Engineer: The target is a DinB family protein from Chloroflexota, with this sequence: MNREADLIMQTILEGVQQHWQDLRGRTYDLMDVLSDADLKARLPFQESQDVLYQFRCMLGTQESWTPVLLEGRMKGWGCSLQPVEPGETVSMERVREAMIKADVQLQSTFVQVNWLKVFENDTSPLMGYLRLAEHEAHHHGQLINFIYACGFPIPESWADSWALSRNIDGTA

The starting design is a 75-residue minibinder: MADFDLYDKRAILAFQNLKKLFKRFKPKMTDKYAEAVIEAMENLADKFAKDNPDLRRELDEIIEEVKKEYAEHLQ

Here is the predicted structure of the unmutated complex.
Amino acid sequence: MNREADLIMQTILEGVQQHWQDLRGRTYDLMDVLSDADLKARLPFQESQDVLYQFRCMLGTQESWTPVLLEGRMKGWGCSLQPVEPGETVSMERVREAMIKADVQLQSTFVQVNWLKVFENDTSPLMGYLRLAEHEAHHHGQLINFIYACGFPIPESWADSWALSRNIDGTA
Amino acid sequence: MADFDLYDKRAILAFQNLKKLFKRFKPKMTDKYAEAVIEAMENLADKFAKDNPDLRRELDEIIEEVKKEYAEHLQ
């Protein structure tokens, strides 16, 4: 009984870790091909936020959602990468380093999670992870628009995973 | 090869994933943040391997591989 439950939890953990490595790895792949200036890029409409907003949203959601895997509820949204002051620039290096730090914390949390648990509010750590992953993929969907509208390079992993055409001029 | 229980195997897997993450970013990471990541891994090893010297040795081996990757990057 206990040995079978441990094996099931290990299988879930390995799946979660593989999936996050692949998904967040694609986020890092895009960051690797963008410049600091690209963080300011916007879609061609008034309501657009910039690329930095996309990365800050992914980071802050990860940081705020990591404790949910242990506790079943979020205590509030926050982001270690503060909003940019007027005239201030943020380097991609700062964004990357904040995300790496968040990933260290997420890996620590993954080890501590009871993956078979159901919280009193009927959610579970697995459901919490799925919502984190869904949020990251949602931002990848938005970033595809930036890739095409702003002429960003298409990382190989994005072309493969999101079935993107590498022919930006419209010929297939 | 040491026999680790499933909890210890979870910690080892997490450290292997952190090593992969570090390898990926060593060319673009500042010295300050590389050192912070290594320090964070050392602190996690203290936590996960409390009173478990076999596990600690295994986690330390992974940390030393990360330090080696970082030192090679500085070249």

How does it sit on the target?

Analyst: It has no reliably predicted placement. Every structure and outcome we discuss is computed, and none is measured in an experiment.

Engineer: What happens on changing binder tyrosine 33 to phenylalanine, in helix 2?

Analyst: It is a large predicted gain, and this candidate becomes the incumbent. The binder now takes a definite position, with Phe33 against target Glu97, Ile100 and Lys101. Only a hydroxyl is removed, so I infer that this patch, an isoleucine and the carbon stems of charged side chains, prefers a wholly nonpolar ring.

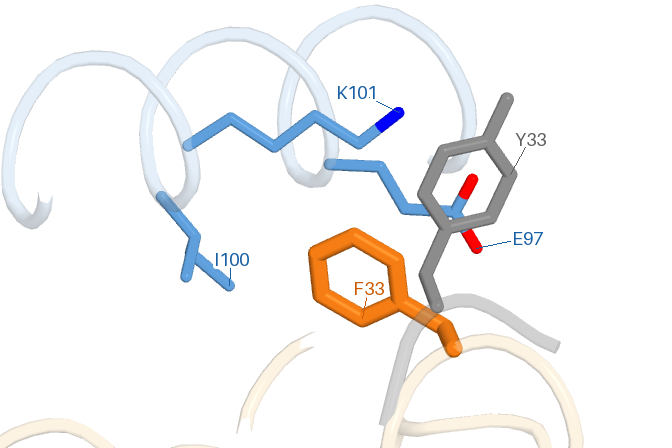
Binder tyrosine 33 (gray) to phenylalanine (orange), with target Glu97, Ile100 and Lys101 in blue. Each close-up shows one of several predicted models, with close polar atoms joined by dashes; the text follows the consensus of the predictions, so the two can differ.

Engineer: With Phe33 kept, what about lysine 47 to phenylalanine, further along that helix?

Analyst: That candidate is inferior by the score. Lys47 only grazes target Ser108 and Gln112, while the ring rests on Gln112. Elsewhere, binder Arg24 gains a hydrogen bond to the backbone of target Tyr28, and binder Lys28 settles against target Arg96. These added contacts do not explain the loss.

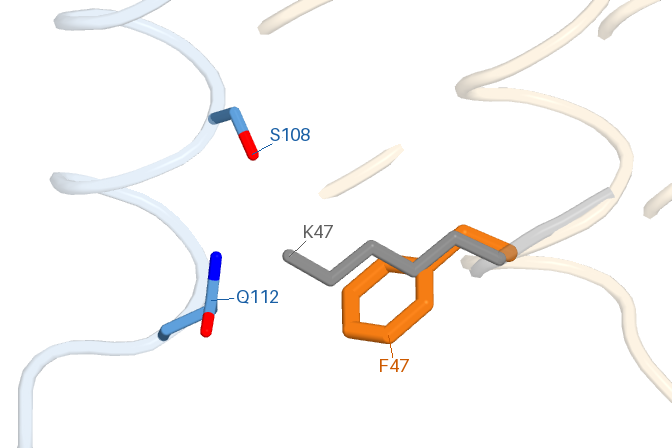
Binder lysine 47 to phenylalanine, with target Ser108 and Gln112.

Engineer: And leucine 44 to phenylalanine, also in the binder's helix 2?

Analyst: It is predicted to weaken binding greatly. Leu44 lies against target Ser108, and phenylalanine reaches Val104 as well, while binder Lys28 and Met29 gain packing with target Arg96 and Ile100, respectively. The rigid ring may fit less comfortably than leucine despite touching more.

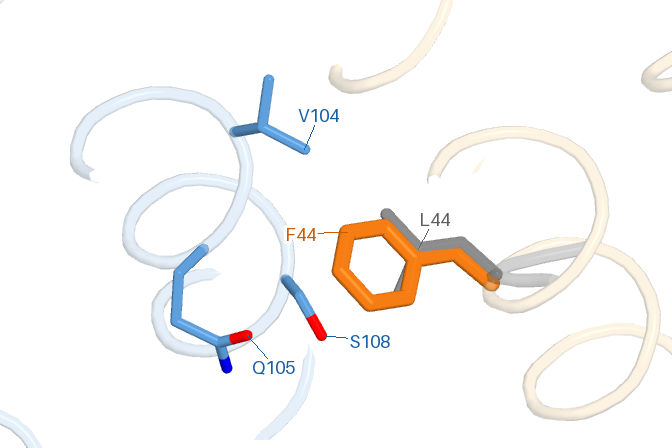
Binder leucine 44 to phenylalanine, with target Val104, Gln105 and Ser108.

Engineer: In the binder's helix 1, how does arginine 24 to glutamine fare?

Analyst: It is predicted to destabilize the complex severely. Arg24 forms salt bridges with target Asp29 and Asp32, leans on Tyr28 and hydrogen bonds to the backbone of Gly25. With glutamine, the binder has no dependable placement. A shorter, neutral side chain probably cannot serve this acidic patch.

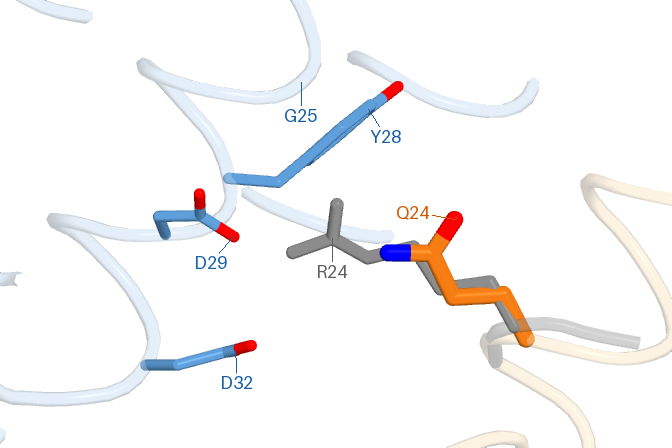
Binder arginine 24 to glutamine, with target Gly25, Tyr28, Asp29 and Asp32.

Engineer: What does alanine 11 to isoleucine do in the same helix?

Analyst: It brings a large predicted loss. Either side chain merely brushes target Val111. Binder Leu6 gains contact with target Leu7, and binder Arg10 gains hydrogen bonds to target Gln10 and the backbone of Asp6. The helix may shift, but the contacts leave the penalty unexplained.

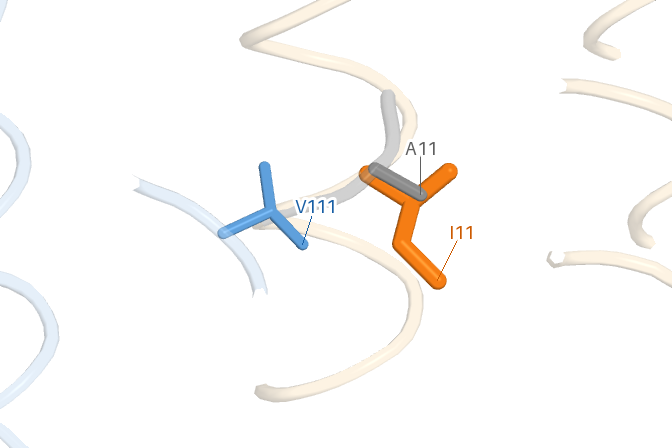
Binder alanine 11 to isoleucine, with target Val111.

Engineer: How about the binder's leucine 13 to valine, close by?

Analyst: This is predicted to impair binding. The leucine nestles against the target's own Leu13, Glu14 and Gln17, whereas valine keeps no consistent contact. Valine is also hydrophobic but apparently too short, and new contacts from binder Arg24 and Lys28 do not compensate.

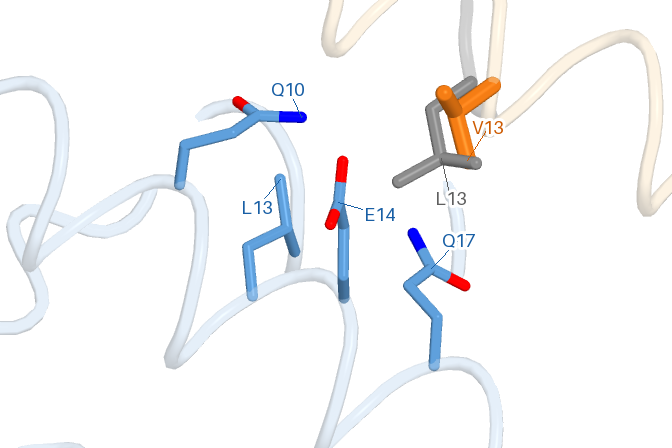
Binder leucine 13 to valine, with target Leu13, Glu14 and Gln17.

Engineer: Back in the binder's helix 2, what comes of phenylalanine 33 to arginine?

Analyst: The candidate is far inferior by the score. The incumbent's ring covers target Glu97, Ile100 and Lys101, but with arginine the binder's position becomes uncertain. Although arginine could in principle pair with glutamate, nonpolar packing seems to matter more here.

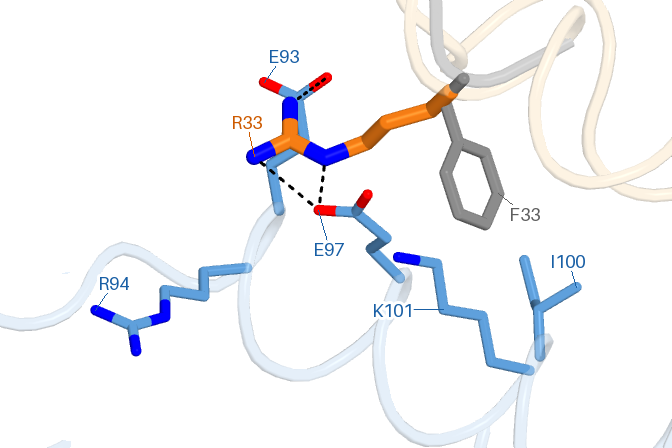
Binder phenylalanine 33 to arginine, with target Glu93, Glu97, Ile100 and Lys101.

Engineer: What about binder leucine 21 to phenylalanine, in helix 1?

Analyst: That is predicted to destabilize the complex greatly. Leu21 fits against target Tyr28 and Ile100, and with phenylalanine no trustworthy arrangement emerges. Both residues are hydrophobic, so the likely problem is size or shape, with the ring crowding a space that suits leucine.

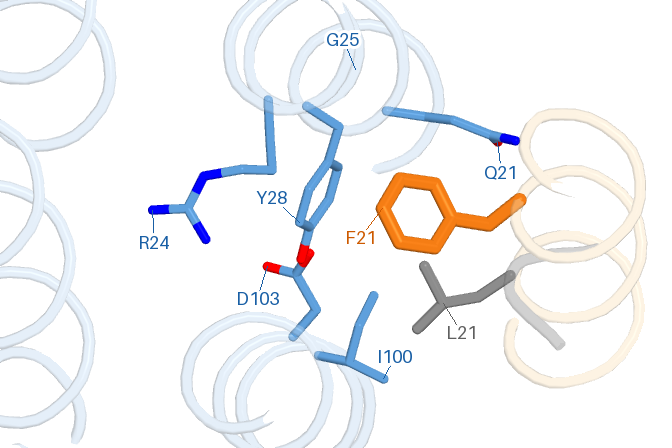
Binder leucine 21 to phenylalanine, with target Gly25, Tyr28, Ile100 and Asp103.

Engineer: And lysine 28 to asparagine, in the binder's loop?

Analyst: The predicted loss is large. Lys28 makes a salt bridge with target Asp32, though it also lies near the positive Arg96. With asparagine, the binder cannot be placed with confidence. I infer that the salt bridge is worth more than relief from that repulsion.

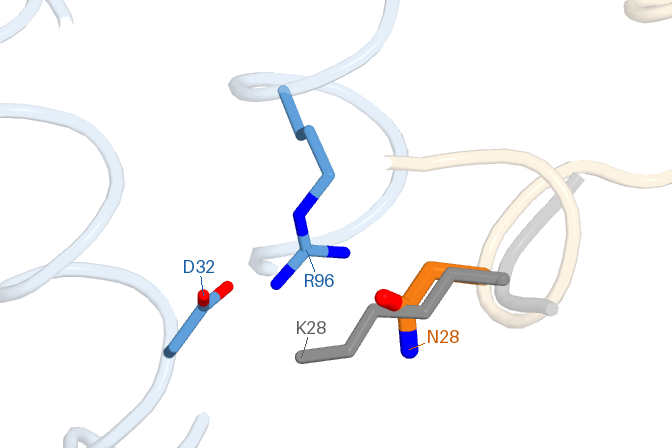
Binder lysine 28 to asparagine, with target Asp32 and Arg96.

Engineer: How does binder asparagine 17 to histidine, in helix 1, compare?

Analyst: It is about level by the score, so the incumbent stays. Asn17 hydrogen bonds to target Gln17 and Gln21. Histidine keeps the bond to Gln21 and lies against both, while binder Arg24 gains a bond to the backbone of target Tyr28. The new contacts may offset the lost bond.

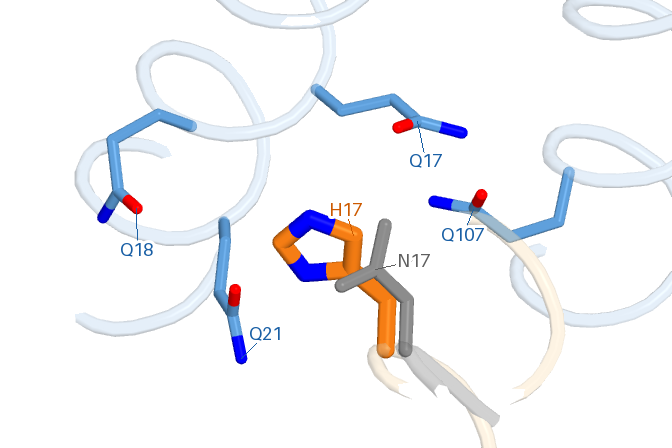
Binder asparagine 17 to histidine, with target Gln17 and Gln21.

Engineer: What happens with phenylalanine 33 to histidine, in the binder's helix 2?

Analyst: The change is predicted to weaken binding sharply. Packing against target Glu97, Ile100 and Lys101 gives way to an unresolved binding arrangement. Histidine, like the original tyrosine, is aromatic but carries polar atoms, which suggests that a ring alone is insufficient.

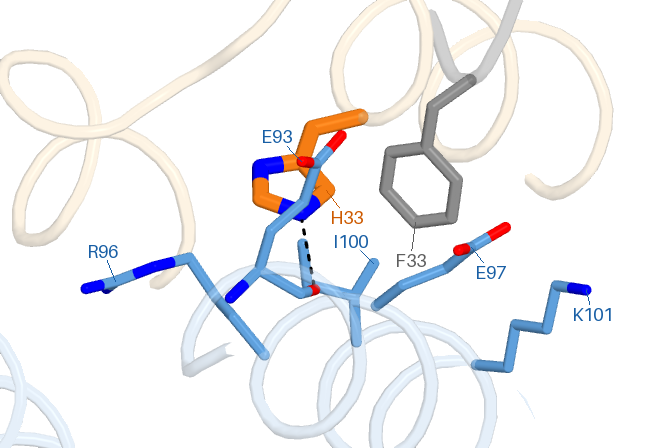
Binder phenylalanine 33 to histidine, with target Glu97, Ile100 and Lys101.

Engineer: And binder arginine 24 to glycine, in helix 1?

Analyst: It is predicted to impair binding severely. No side chain remains to meet target Tyr28, Asp29 and Asp32, and the binder loses its defined position. Glycine may also loosen the helix, but glutamine suits helices and fares badly too, pointing to the lost charge and reach.

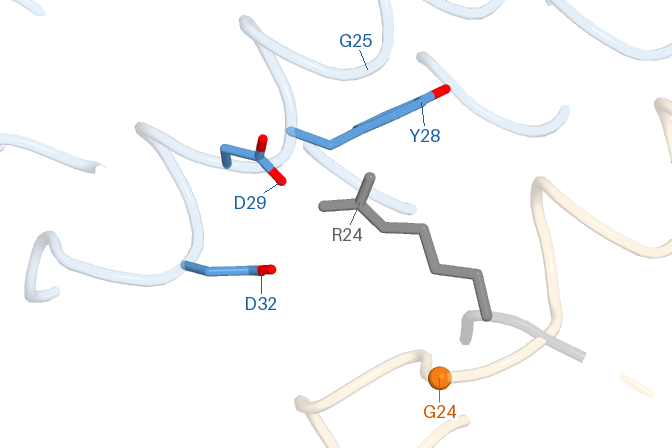
Binder arginine 24 to glycine, with target Gly25, Tyr28, Asp29 and Asp32.

Engineer: At the neighboring binder position, what does phenylalanine 25 to histidine do?

Analyst: It is predicted to strengthen binding greatly, and the candidate, carrying His25 and Phe33, becomes the incumbent. Histidine preserves phenylalanine's packing against target Tyr28, Arg96 and Ile100 and adds a hydrogen bond to Arg96. Binder Lys28 now rests on that arginine too, while binder Arg24 bonds to the backbone of target Tyr28 but comes near Arg96's like charge. A ring that can accept a hydrogen bond plausibly suits this partly polar site.

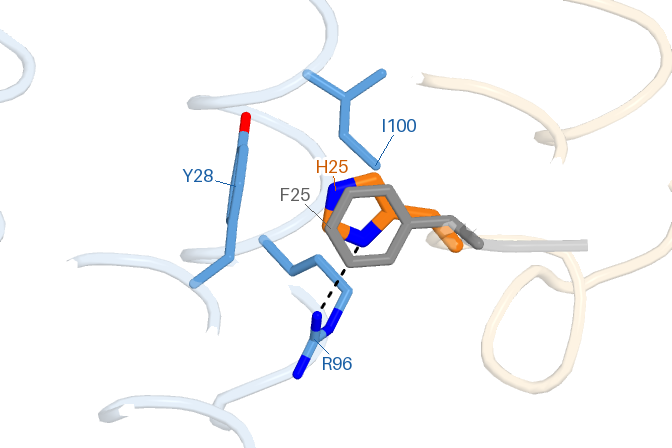
Binder phenylalanine 25 to histidine, with target Tyr28, Arg96 and Ile100.

Engineer: From that incumbent, what about phenylalanine 48 to tyrosine, in helix 2?

Analyst: By the score, it is inferior. Phe48 sits against target Ser108 and Val111. Tyrosine retains the Val111 contact but trades packing on Ser108 for hydrogen bonds to its side chain and backbone. Those bonds may not repay the cost of taking the hydroxyl out of water.

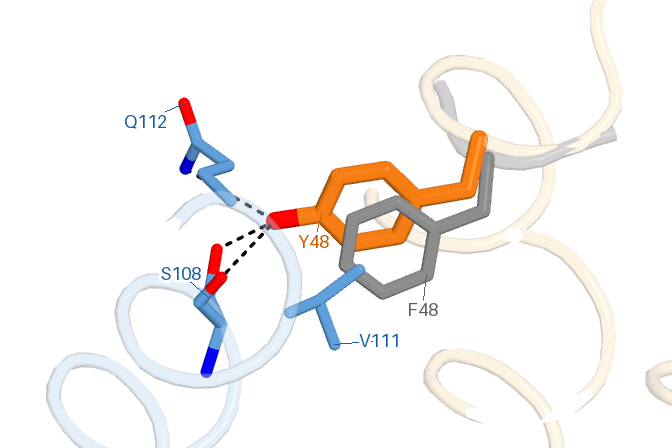
Binder phenylalanine 48 to tyrosine, with target Ser108, Val111 and Gln112.

Engineer: How does threonine 30 to serine fare in the binder's loop?

Analyst: Predicted binding is essentially unchanged, and the incumbent keeps threonine. Both residues only skim target Glu93 and Glu97, so the methyl group probably contributes little. Binder Met29 gains contact with target Ile100 without evident benefit.

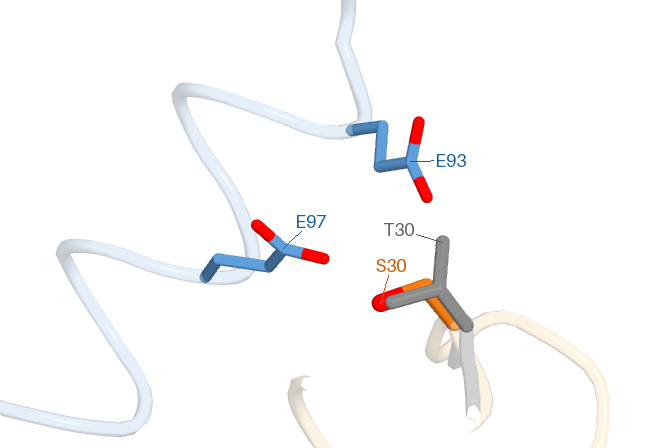
Binder threonine 30 to serine, with target Glu93 and Glu97.

Engineer: What about binder histidine 25 to glutamine, in helix 1?

Analyst: That is predicted to destabilize the complex. Glutamine still touches target Tyr28 and Ile100 and hydrogen bonds to Arg96, but no longer packs against that arginine. Binder Leu21 loses its contact with target Ile100, binder Arg24 its bond to target Tyr28, and binder Lys28 its salt bridge with target Asp32, although binder Asn17 and Met29 gain packing. Histidine's advantage seems to lie in combining a ring with a hydrogen bond.

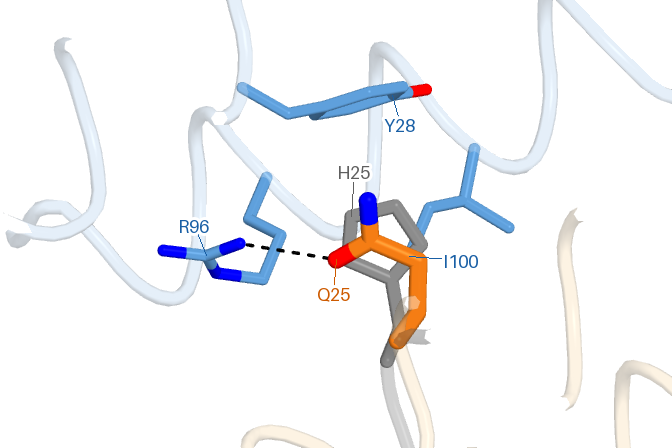
Binder histidine 25 to glutamine, with target Tyr28, Arg96 and Ile100.

Engineer: And binder phenylalanine 33 to alanine, in helix 2?

Analyst: A large predicted loss follows. Alanine still meets target Glu97 but falls short of Ile100 and Lys101, and a new contact between binder Thr30 and target Glu93 does not make up for it. This position appears to need bulk as well as nonpolar character.

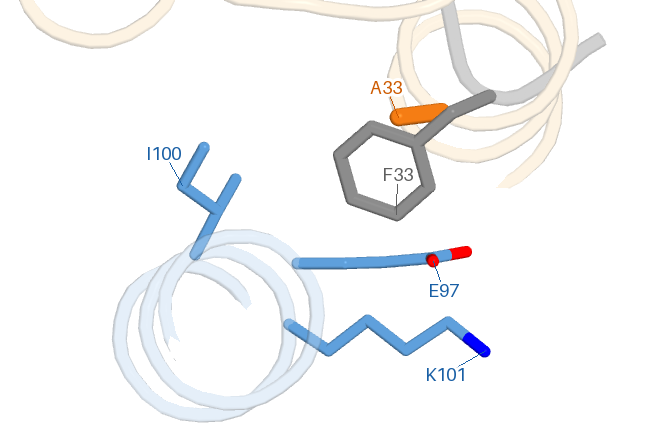
Binder phenylalanine 33 to alanine, with target Glu97, Ile100 and Lys101.

Engineer: Which design is best overall?

Analyst: The one combining tyrosine 33 to phenylalanine with phenylalanine 25 to histidine. It is far superior to the start by the score, and its interface is confidently predicted. Its sequence is: MADFDLYDKRAILAFQNLKKLFKRHKPKMTDKFAEAVIEAMENLADKFAKDNPDLRRELDEIIEEVKKEYAEHLQ

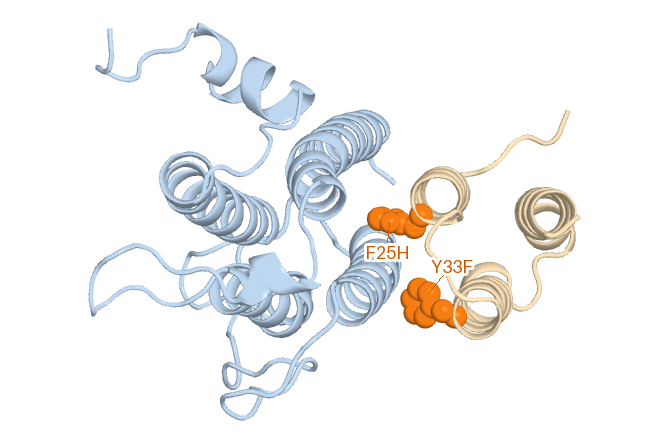
The whole final complex, with the target pale blue, the binder pale orange, and the changed binder side chains His25 and Phe33 as orange spheres.

Engineer: What does this target want from a binder?

Analyst: The predictions favor a large nonpolar ring at binder position 33, against target Glu97, Ile100 and Lys101, and a hydrogen-bonding ring at position 25, beside target Tyr28, Arg96 and Ile100. They favor long, positive side chains at binder positions 24 and 28, facing the acidic patch of target Asp29 and Asp32.

Leucine is preferred at binder position 13 for reaching target Leu13, at 21 against target Tyr28 and Ile100, and at 44 against target Ser108. Binder Phe48 suits target Ser108 and Val111. There is some latitude at binder position 17, where asparagine or histidine bonds to target Gln21, and at 30, where threonine or serine serves.

In the binder, the predictions argue against polar or small residues at 33, neutral replacements at 24 or 28, glutamine or phenylalanine at 25, a shorter side chain at 13 and a hydroxyl at 48. They also disfavor isoleucine at 11 and phenylalanine at 21, 44 or 47, even where the extra bulk adds contacts.